User: The target is a nucleotidyltransferase domain-containing protein from an unclassified Hydrogenobacter.

Target sequence: MEGRRYLELIGKAIEKALDRECLVVFFGSILRQDFGRGSDIDVAVFCSKPLKGHEYGRILSEFEKLPILRDIDLVDLWCVNSPEFLSKILEEGFIWKSSEGLMNLLKERLEDLRRLETKA

Starting minibinder: QPFQQPNLKNAKAFRKAVLLLYKFAEERVPEQLDEFLNAFGRGAGKVESEEELQALYEKIKAEVEEAAQ

The predicted pose of the binder on its target:
Amino acid sequence: MEGRRYLELIGKAIEKALDRECLVVFFGSILRQDFGRGSDIDVAVFCSKPLKGHEYGRILSEFEKLPILRDIDLVDLWCVNSPEFLSKILEEGFIWKSSEGLMNLLKERLEDLRRLETKA
Amino acid sequence: QPFQQPNLKNAKAFRKAVLLLYKFAEERVPEQLDEFLNAFGRGAGKVESEEELQALYEKIKAEVEEAAQ
Repeated sequence: MEGRRYLELIGKAIEKALDRECLVVFFGSILRQDFGRGSDIDVAVFCSKPLKGHEYGRILSEFEKLPILRDIDLVDLWCVNSPEFLSKILEEGFIWKSSEGLMNLLKERLEDLRRLETKA
Repeated sequence: QPFQQPNLKNAKAFRKAVLLLYKFAEERVPEQLDEFLNAFGRGAGKVESEEELQALYEKIKAEVEEAAQ
């Protein structure tokens, strides 16, 4: 499947760009039947700490080398402050790369954001 | 200061600017990459238009040039 090829290429590019293991989750239209011409590819990363600037830039540099003409939307989940968005990623996302520790940390962050929202 | 990816209406323009700044700074001041990229991310969170984002990019690029001298 063409979509699965994109996921492998993008996931491997992220791994090449980083010196540490991170959660990699695809979301958005690439997971749906309406993925077609003009659709962007949405990918989220979540590491034990936020991406450093050079890491974010290096990932984008690796994406540029791929035989993929679509835009690839890279999101660091540490920069997401919407509990609704994180919850959607956890519920509907395709987890390409994971670890138990990173998944637990992400769920903990979601609960922290929910607590902040209810205190507002 | 950690890198911040702001929630921008023009996220594509942000990613393009980060890529260009990464390449420019890596070639000239590789030991200061995070200094300049983190500053760009922080500033990008305060802009509301693509024009303001472009102006910020130009400012940080000029700072990279000065640091490389």

Expert: All the structures and effects described here are computed predictions for the binding interface, not measurements.

User: The binder's Val18, in its first helix, rests against the target's Tyr56 and Leu60. After p.Val18Phe, how well is it predicted to bind?

Expert: Probably better than before. Phe18 keeps those partners and reaches the target's Gly53 and Gly57, although the binder loses its Tyr22 contact with target Ser61 and its Asp34 hydrogen bond to the Gly53 backbone. Glycines leave room on a helix surface, and the ring likely fills it. This becomes the working design, the best so far and the basis for further variants.

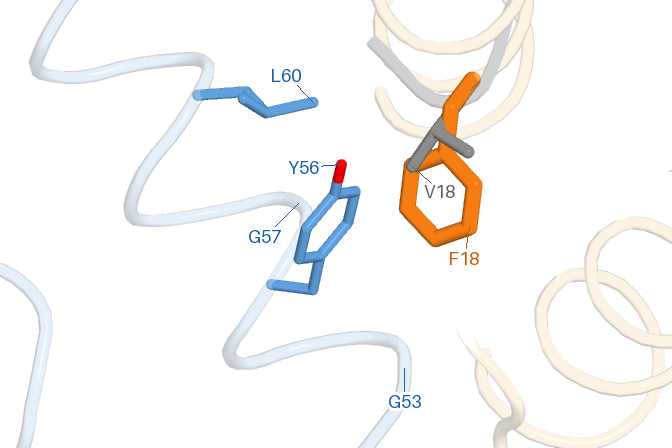
The p.Val18Phe site with target Gly53, Tyr56, Gly57 and Leu60, showing the old side chain in gray, the new in orange and the target's residues in blue. Here and below, any dashes link polar atoms that lie close in one sampled model; some don't hold up in repeat predictions, and the text doesn't count them.

User: Binder Gln4, in the opening loop, grazes target Cys79, and Leu37, in the second helix, lies against Gly53. Tell me what p.Gln4Ile with p.Leu37Ala does to affinity.

Expert: It lowers predicted affinity sharply. Ile4 finds no lasting partner, Ala37 still meets Gly53, and binder Phe18 slips off Leu60. Alanine may cover the surface too thinly, but either replacement could be responsible.

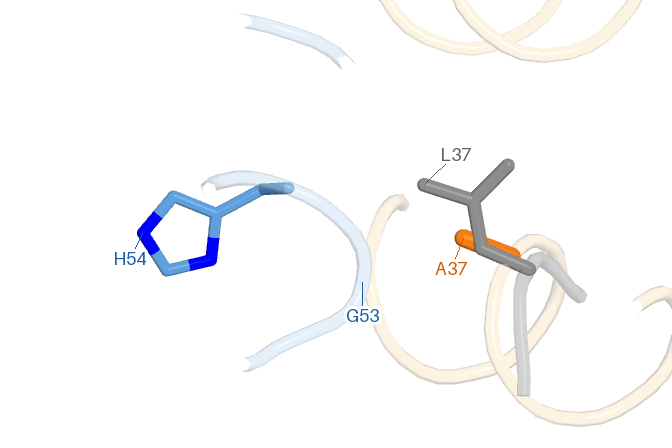
The p.Leu37Ala site with target Gly53 and His54.

User: Binder Arg15, in the first helix, forms a salt bridge with target Asp73, hydrogen-bonds to the Ile72 backbone, and packs against Leu60 and Asp73. Rate p.Arg15Ile: helps, hurts, or neutral?

Expert: It hurts badly in the prediction, and the binder has no reliable placement on the target. Isoleucine offers neither a charge nor a side-chain hydrogen bond, which suggests that arginine's polar links anchor the complex.

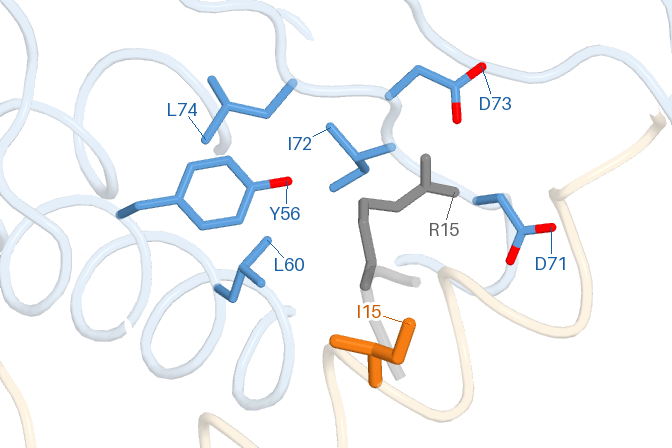
The p.Arg15Ile variant laid onto the working design's pose, with target Leu60, Ile72 and Asp73.

User: And if that arginine is changed by p.Arg15His, how well does the binder bind?

Expert: Probably far less well. His15 hydrogen-bonds to target Tyr56 and touches Tyr56, Leu60 and Asp73, but the salt bridge and the bond to Ile72 are gone. Histidine is likely too short and too seldom charged to supply them.

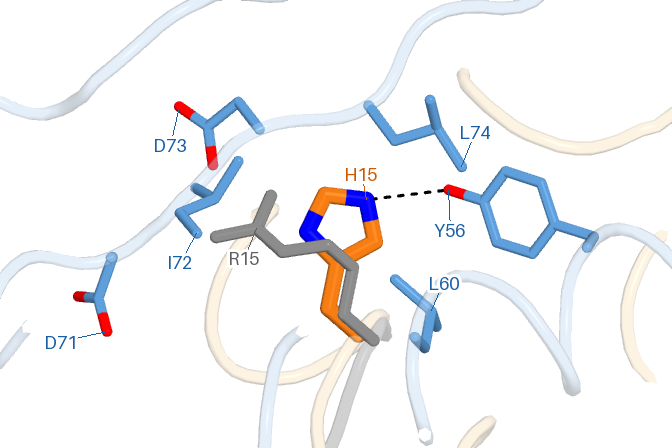
The p.Arg15His site with target Tyr56, Leu60, Ile72 and Asp73.

User: Further along that helix, binder Lys23 forms a salt bridge with target Glu64. What does p.Lys23Ile do to affinity?

Expert: Predicted affinity falls steeply. Ile23 contacts the target's His54 and Gly57 instead, while in the binder's loop Phe3 leaves Lys52 and Gln5 leaves Cys79. The charge pair may help keep the whole binder aligned.

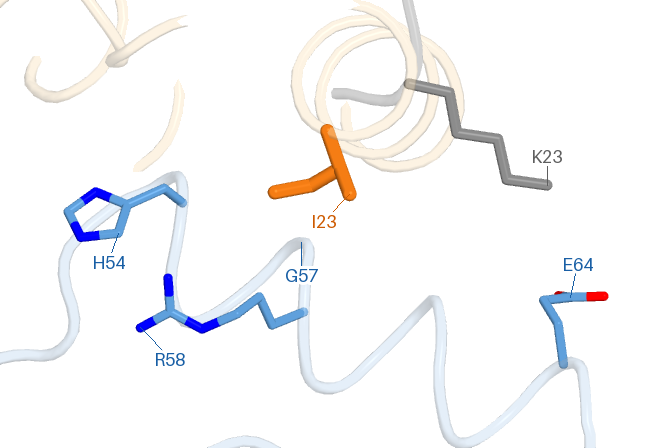
The p.Lys23Ile site with target His54, Gly57, Arg58 and Glu64.

User: Binder Phe14, also in the first helix, leans on target Tyr56. Does p.Phe14Leu help, hurt, or do neither?

Expert: It is predicted to hurt. Leu14 has no persistent contact with the target. Leucine is still hydrophobic, but probably lacks the reach and flat face that let phenylalanine meet the tyrosine.

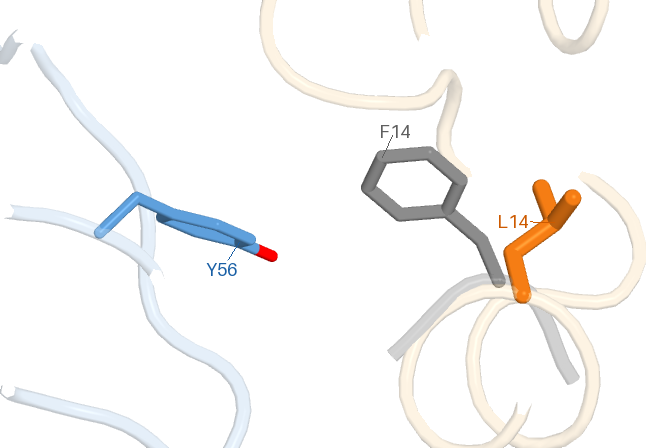
The p.Phe14Leu site with target Tyr56.

User: In the binder's second helix, Leu33 touches target His54 and Leu37 touches Gly53. After p.Leu33Phe and p.Leu37Tyr, how well does it bind?

Expert: Probably much less well. Phe33 still touches His54 and Tyr37 still touches Gly53, so the contacts don't explain the drop. The rings may be too bulky here, though neither is tried alone.

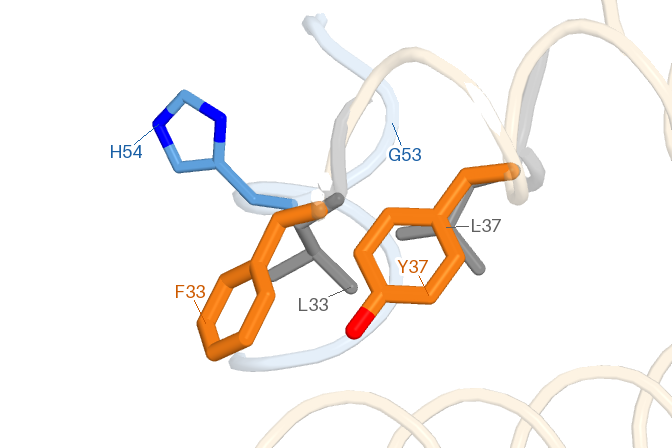
The p.Leu33Phe and p.Leu37Tyr sites with target Gly53 and His54.

User: Between them, binder Asp34 sits against target His54 and hydrogen-bonds to both its side chain and its backbone. Tell me what p.Asp34Phe does to affinity.

Expert: It greatly lowers the expected affinity, and the modelled binder settles into no dependable position. Phenylalanine cannot make those hydrogen bonds, and probably puts a large nonpolar ring where the target needs an acceptor.

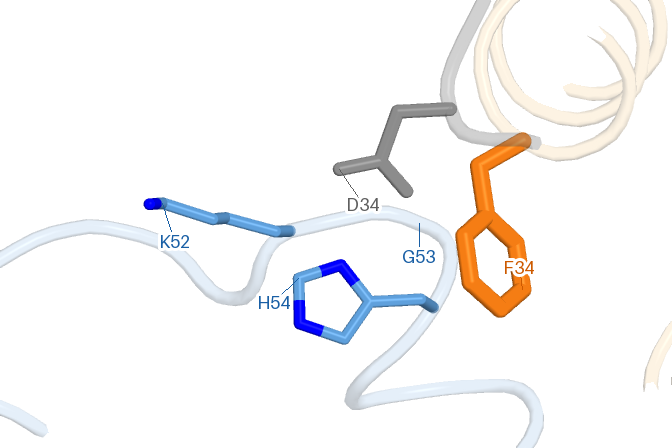
The p.Asp34Phe variant laid onto the working design's pose, with target Lys52, Gly53 and His54.

User: Binder Tyr22, in the first helix, lies across target His54, Gly57 and Arg58. How do you rate p.Tyr22Glu?

Expert: It hurts severely in the prediction, leaving no convincing bound arrangement. Glutamate could in principle pair with Arg58, but this patch seems to depend on the broad cover of a ring.

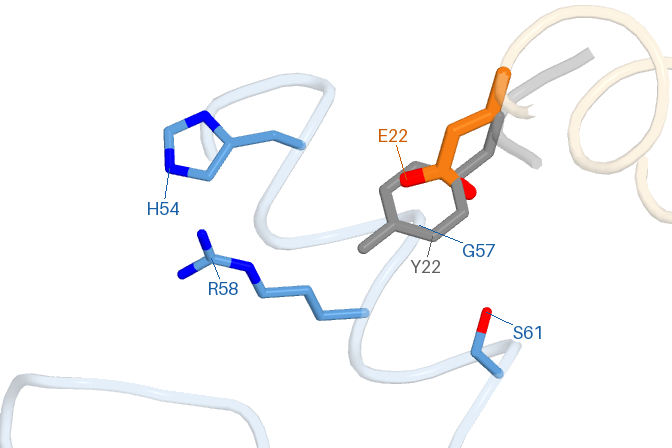
The p.Tyr22Glu site with target His54, Gly57, Arg58 and Ser61.

User: Take binder Phe14, on target Tyr56, and Leu37, on Gly53. How well does it bind after p.Phe14Tyr and p.Leu37Pro?

Expert: Probably far less well. The binder adopts a different pose, in which neither new residue keeps hold of the target. Proline tends to disrupt helices and is a plausible cause, but the tyrosine's share is unknown.

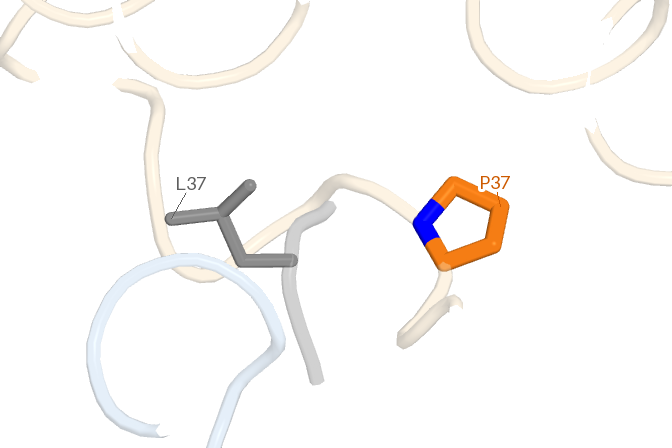
The p.Leu37Pro site, with the old binder laid onto the new pose and no target residue near enough to draw.

User: Back to binder Arg15, which engages target Leu60, Ile72 and Asp73. What does p.Arg15Lys do to affinity?

Expert: It lowers the predicted affinity, though less drastically than isoleucine or histidine. Lys15 keeps the Asp73 salt bridge and the Ile72 backbone bond but no longer packs against Leu60 or Asp73, and binder Phe18 also loses Leu60. Charge seems to do part of the job, and arginine's broad, flat tip the rest.

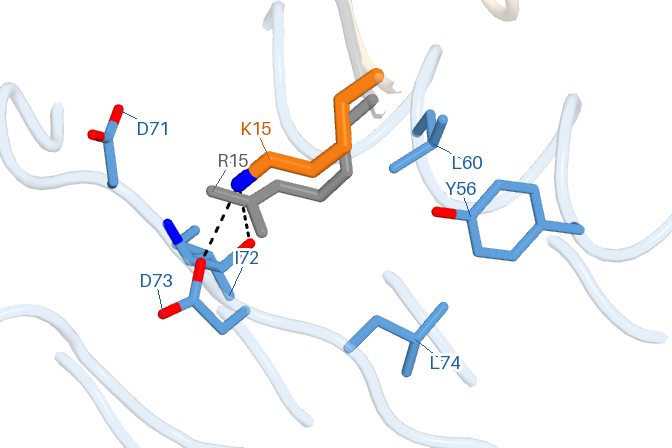
The p.Arg15Lys site with target Leu60, Ile72 and Asp73.

User: Binder Leu19, in the first helix, touches target Leu60, Ser61 and Glu64, while Gln4 brushes Cys79. Rate p.Gln4Val with p.Leu19Asp.

Expert: The pair is predicted to hurt greatly. Val4 makes no stable contact, Asp19 brings its negative charge close to Glu64, and binder Phe18 parts from Leu60. Repulsion and lost hydrophobic packing are likely causes, although the valine may contribute.

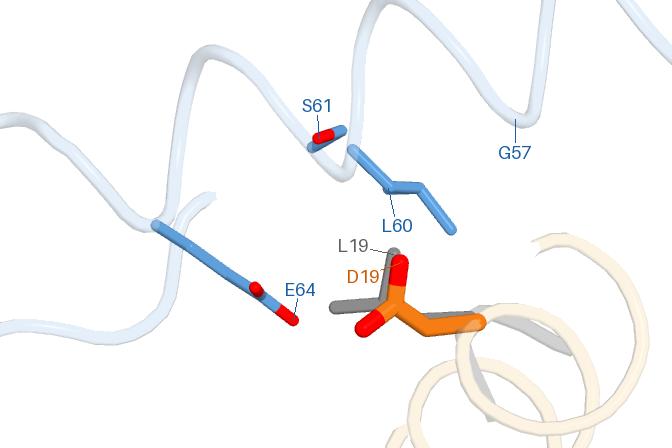
The p.Leu19Asp site with target Leu60, Ser61 and Glu64.

User: Take that same Leu19, along with Asn38 in the binder's second helix, which just skims target Gly53. After p.Leu19Ile and p.Asn38Met, how well does it bind?

Expert: Probably less well. Ile19 holds Leu60 and Ser61 but not Glu64, and Met38 has no regular partner. In the binder's loop, Pro2 picks up target Pro50, but Phe3 loses Lys52, and Gln5 loses Cys79 and its bond to the Asp76 backbone. Either replacement might be changing how the binder sits.

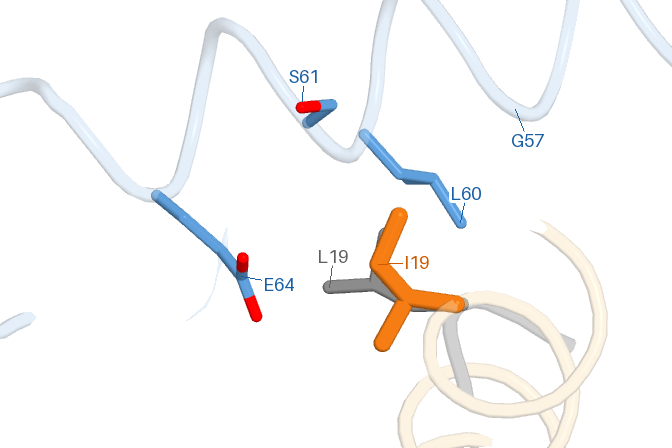
The p.Leu19Ile site with target Leu60, Ser61 and Glu64.

User: Binder Asp34 hydrogen-bonds to target His54. Tell me what p.Asp34Glu does to affinity.

Expert: It leaves predicted affinity about unchanged. Glu34 keeps the His54 bonds, adds one to the Gly53 backbone, and rests against Lys52 and Gly53, while binder Leu33 comes away from His54. The carboxylate appears to matter more than its exact reach. The working design keeps Asp34.

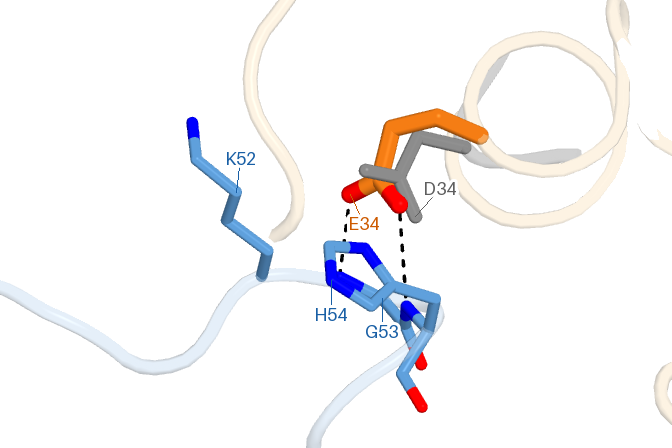
The p.Asp34Glu site with target Lys52, Gly53 and His54.

User: Binder Leu8, in the loop, and Gly41, in the second helix, have no consistent contact with the target. Rate p.Leu8Met with p.Gly41Ala: helps, hurts, or neutral?

Expert: It helps in the prediction, and both replacements join the working design. Neither new residue makes a consistent contact either, so the interface offers no explanation. Alanine favors helices more than glycine does and may steady the binder, but the gain can only be credited to the pair.

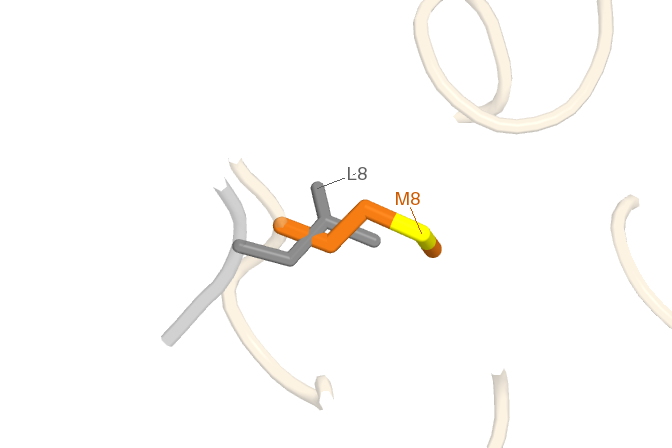
The p.Leu8Met site, with no target residue near enough to draw.

User: Binder Phe14 meets target Tyr56, and Arg15 meets Leu60, Ile72 and Asp73. How well does it bind after p.Phe14Ala and p.Arg15His?

Expert: Probably far less well than the working design. Ala14 is out of contact, and His15 retains only a hydrogen bond to Tyr56. Binder Pro2 gains Leu51 and Tyr56, and Lys12 pairs with target Asp40, but Phe3 loses Lys52 and Gly53, and Gln5 loses Tyr56. His15 alone is already costly in the earlier prediction, so the alanine's effect is unclear.

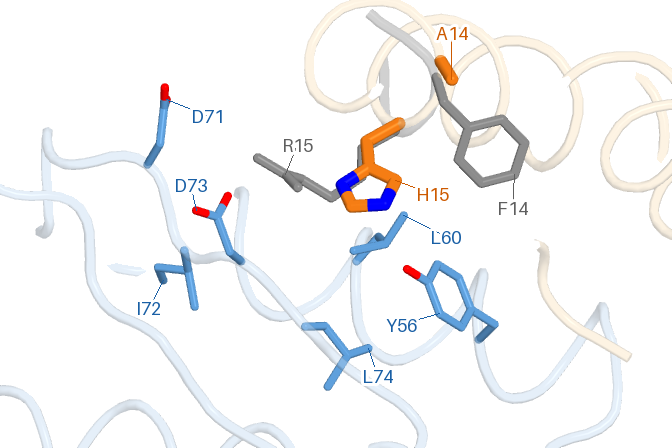
The p.Phe14Ala and p.Arg15His sites with target Tyr56, Leu60, Ile72 and Asp73.

User: Returning to binder Asp34 and its bonds to target His54, what does p.Asp34His do to affinity?

Expert: It lowers the modelled affinity. His34 forms no lasting contact, and binder Leu33 loses His54 too. With glutamate tolerated, this suggests the site wants a carboxylate, and that polarity alone is not enough.

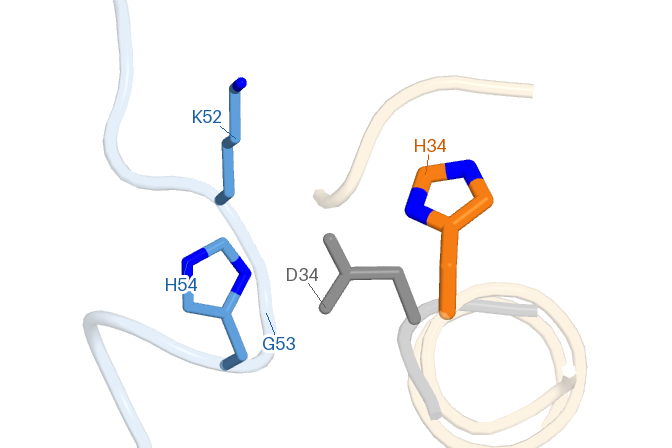
The p.Asp34His site with target Lys52, Gly53 and His54.

User: Consider binder Phe14 on target Tyr56 again, with Arg15 on Leu60, Ile72 and Asp73. How do you rate p.Phe14Met with p.Arg15His?

Expert: It is expected to hurt a great deal. The pose shifts, Met14 finds no steady partner, and His15 bonds to and touches only Tyr56. Binder Phe3 again loses Lys52 and Gly53, and Gln5 loses Tyr56. The missing arginine could account for much of this, and methionine does not make up for it.

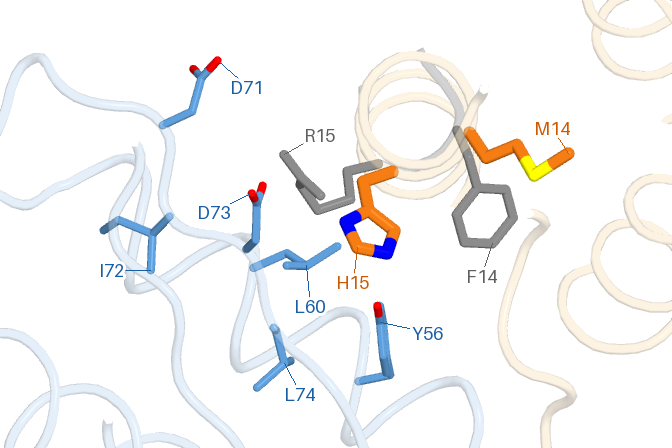
The p.Phe14Met and p.Arg15His sites with target Tyr56, Leu60, Ile72 and Asp73.

User: Binder Gln5, in the loop, touches target Tyr56 and Cys79 and hydrogen-bonds to the backbone of Leu74 and Asp76, while Asp34 bonds to His54. After p.Gln5Trp and p.Asp34Leu, how well does it bind?

Expert: Probably much less well, with no trustworthy pose emerging. Tryptophan is unlikely to reproduce glutamine's bonds to the target strand, and leucine lacks the carboxylate. Losing that group is unfavorable in other variants, so the tryptophan cannot be singled out.

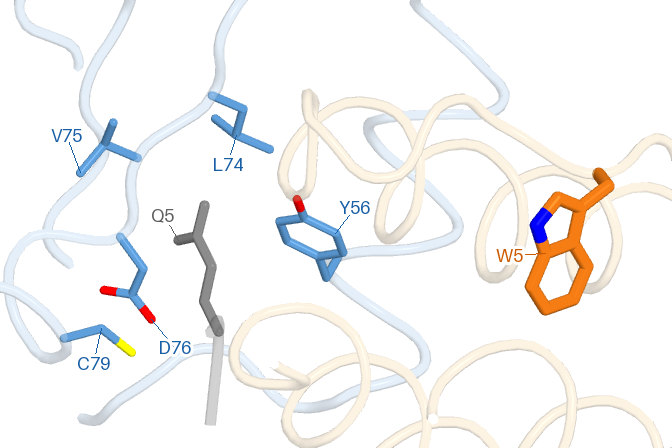
The p.Gln5Trp site laid onto the working design's pose, with target Tyr56, Leu74, Asp76 and Cys79.

User: Which design comes out best overall?

Expert: The working design, carrying p.Leu8Met, p.Val18Phe and p.Gly41Ala. It is predicted to bind far better than the starting binder, and its interface is modelled with confidence.

Its sequence is: QPFQQPNMKNAKAFRKAFLLLYKFAEERVPEQLDEFLNAFARGAGKVESEEELQALYEKIKAEVEEAAQ

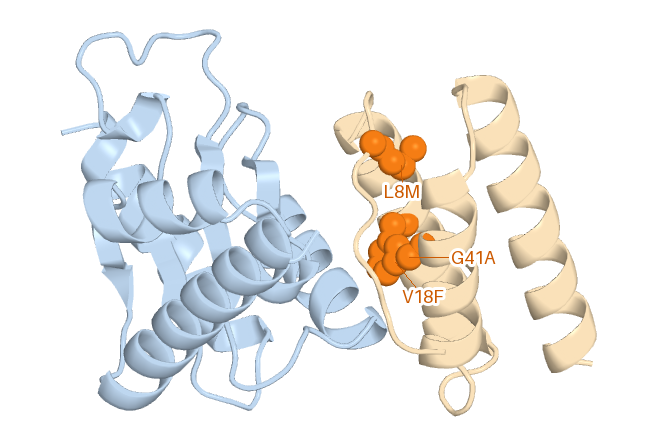
The whole final complex, with the target in pale blue, the binder in pale orange and the side chains that differ from the start as orange spheres.

User: What does this target want from a binder?

Expert: The predictions favor aromatic cover along the target helix running from Gly53 to Glu64. On the binder, that means Phe18 over Gly53, Tyr56, Gly57 and Leu60, Tyr22 across His54, Gly57 and Arg58, and Phe14 against Tyr56.

They also favor polar anchors around that patch: arginine at binder position 15 for Asp73 and the Ile72 backbone, lysine at 23 for Glu64, and aspartate or glutamate at 34 for His54. Binder Gln5 bonds to the target strand, and leucines 19, 33 and 37 add packing, though these are only changed in combinations. Phe3, on Lys52, Gly53 and Tyr56, and Lys12, paired with Asp71, contribute contacts but are never varied. Met8 and Ala41 are favored together, apparently through an indirect effect.

The predictions argue against swapping the charged anchors for hydrophobic residues or histidine, trading Arg15 even for lysine, and giving up the rings at 14, 18 or 22. On the weaker evidence of paired replacements, they also discourage an acid at 19 beside Glu64, rings at both 33 and 37, and proline in the second helix.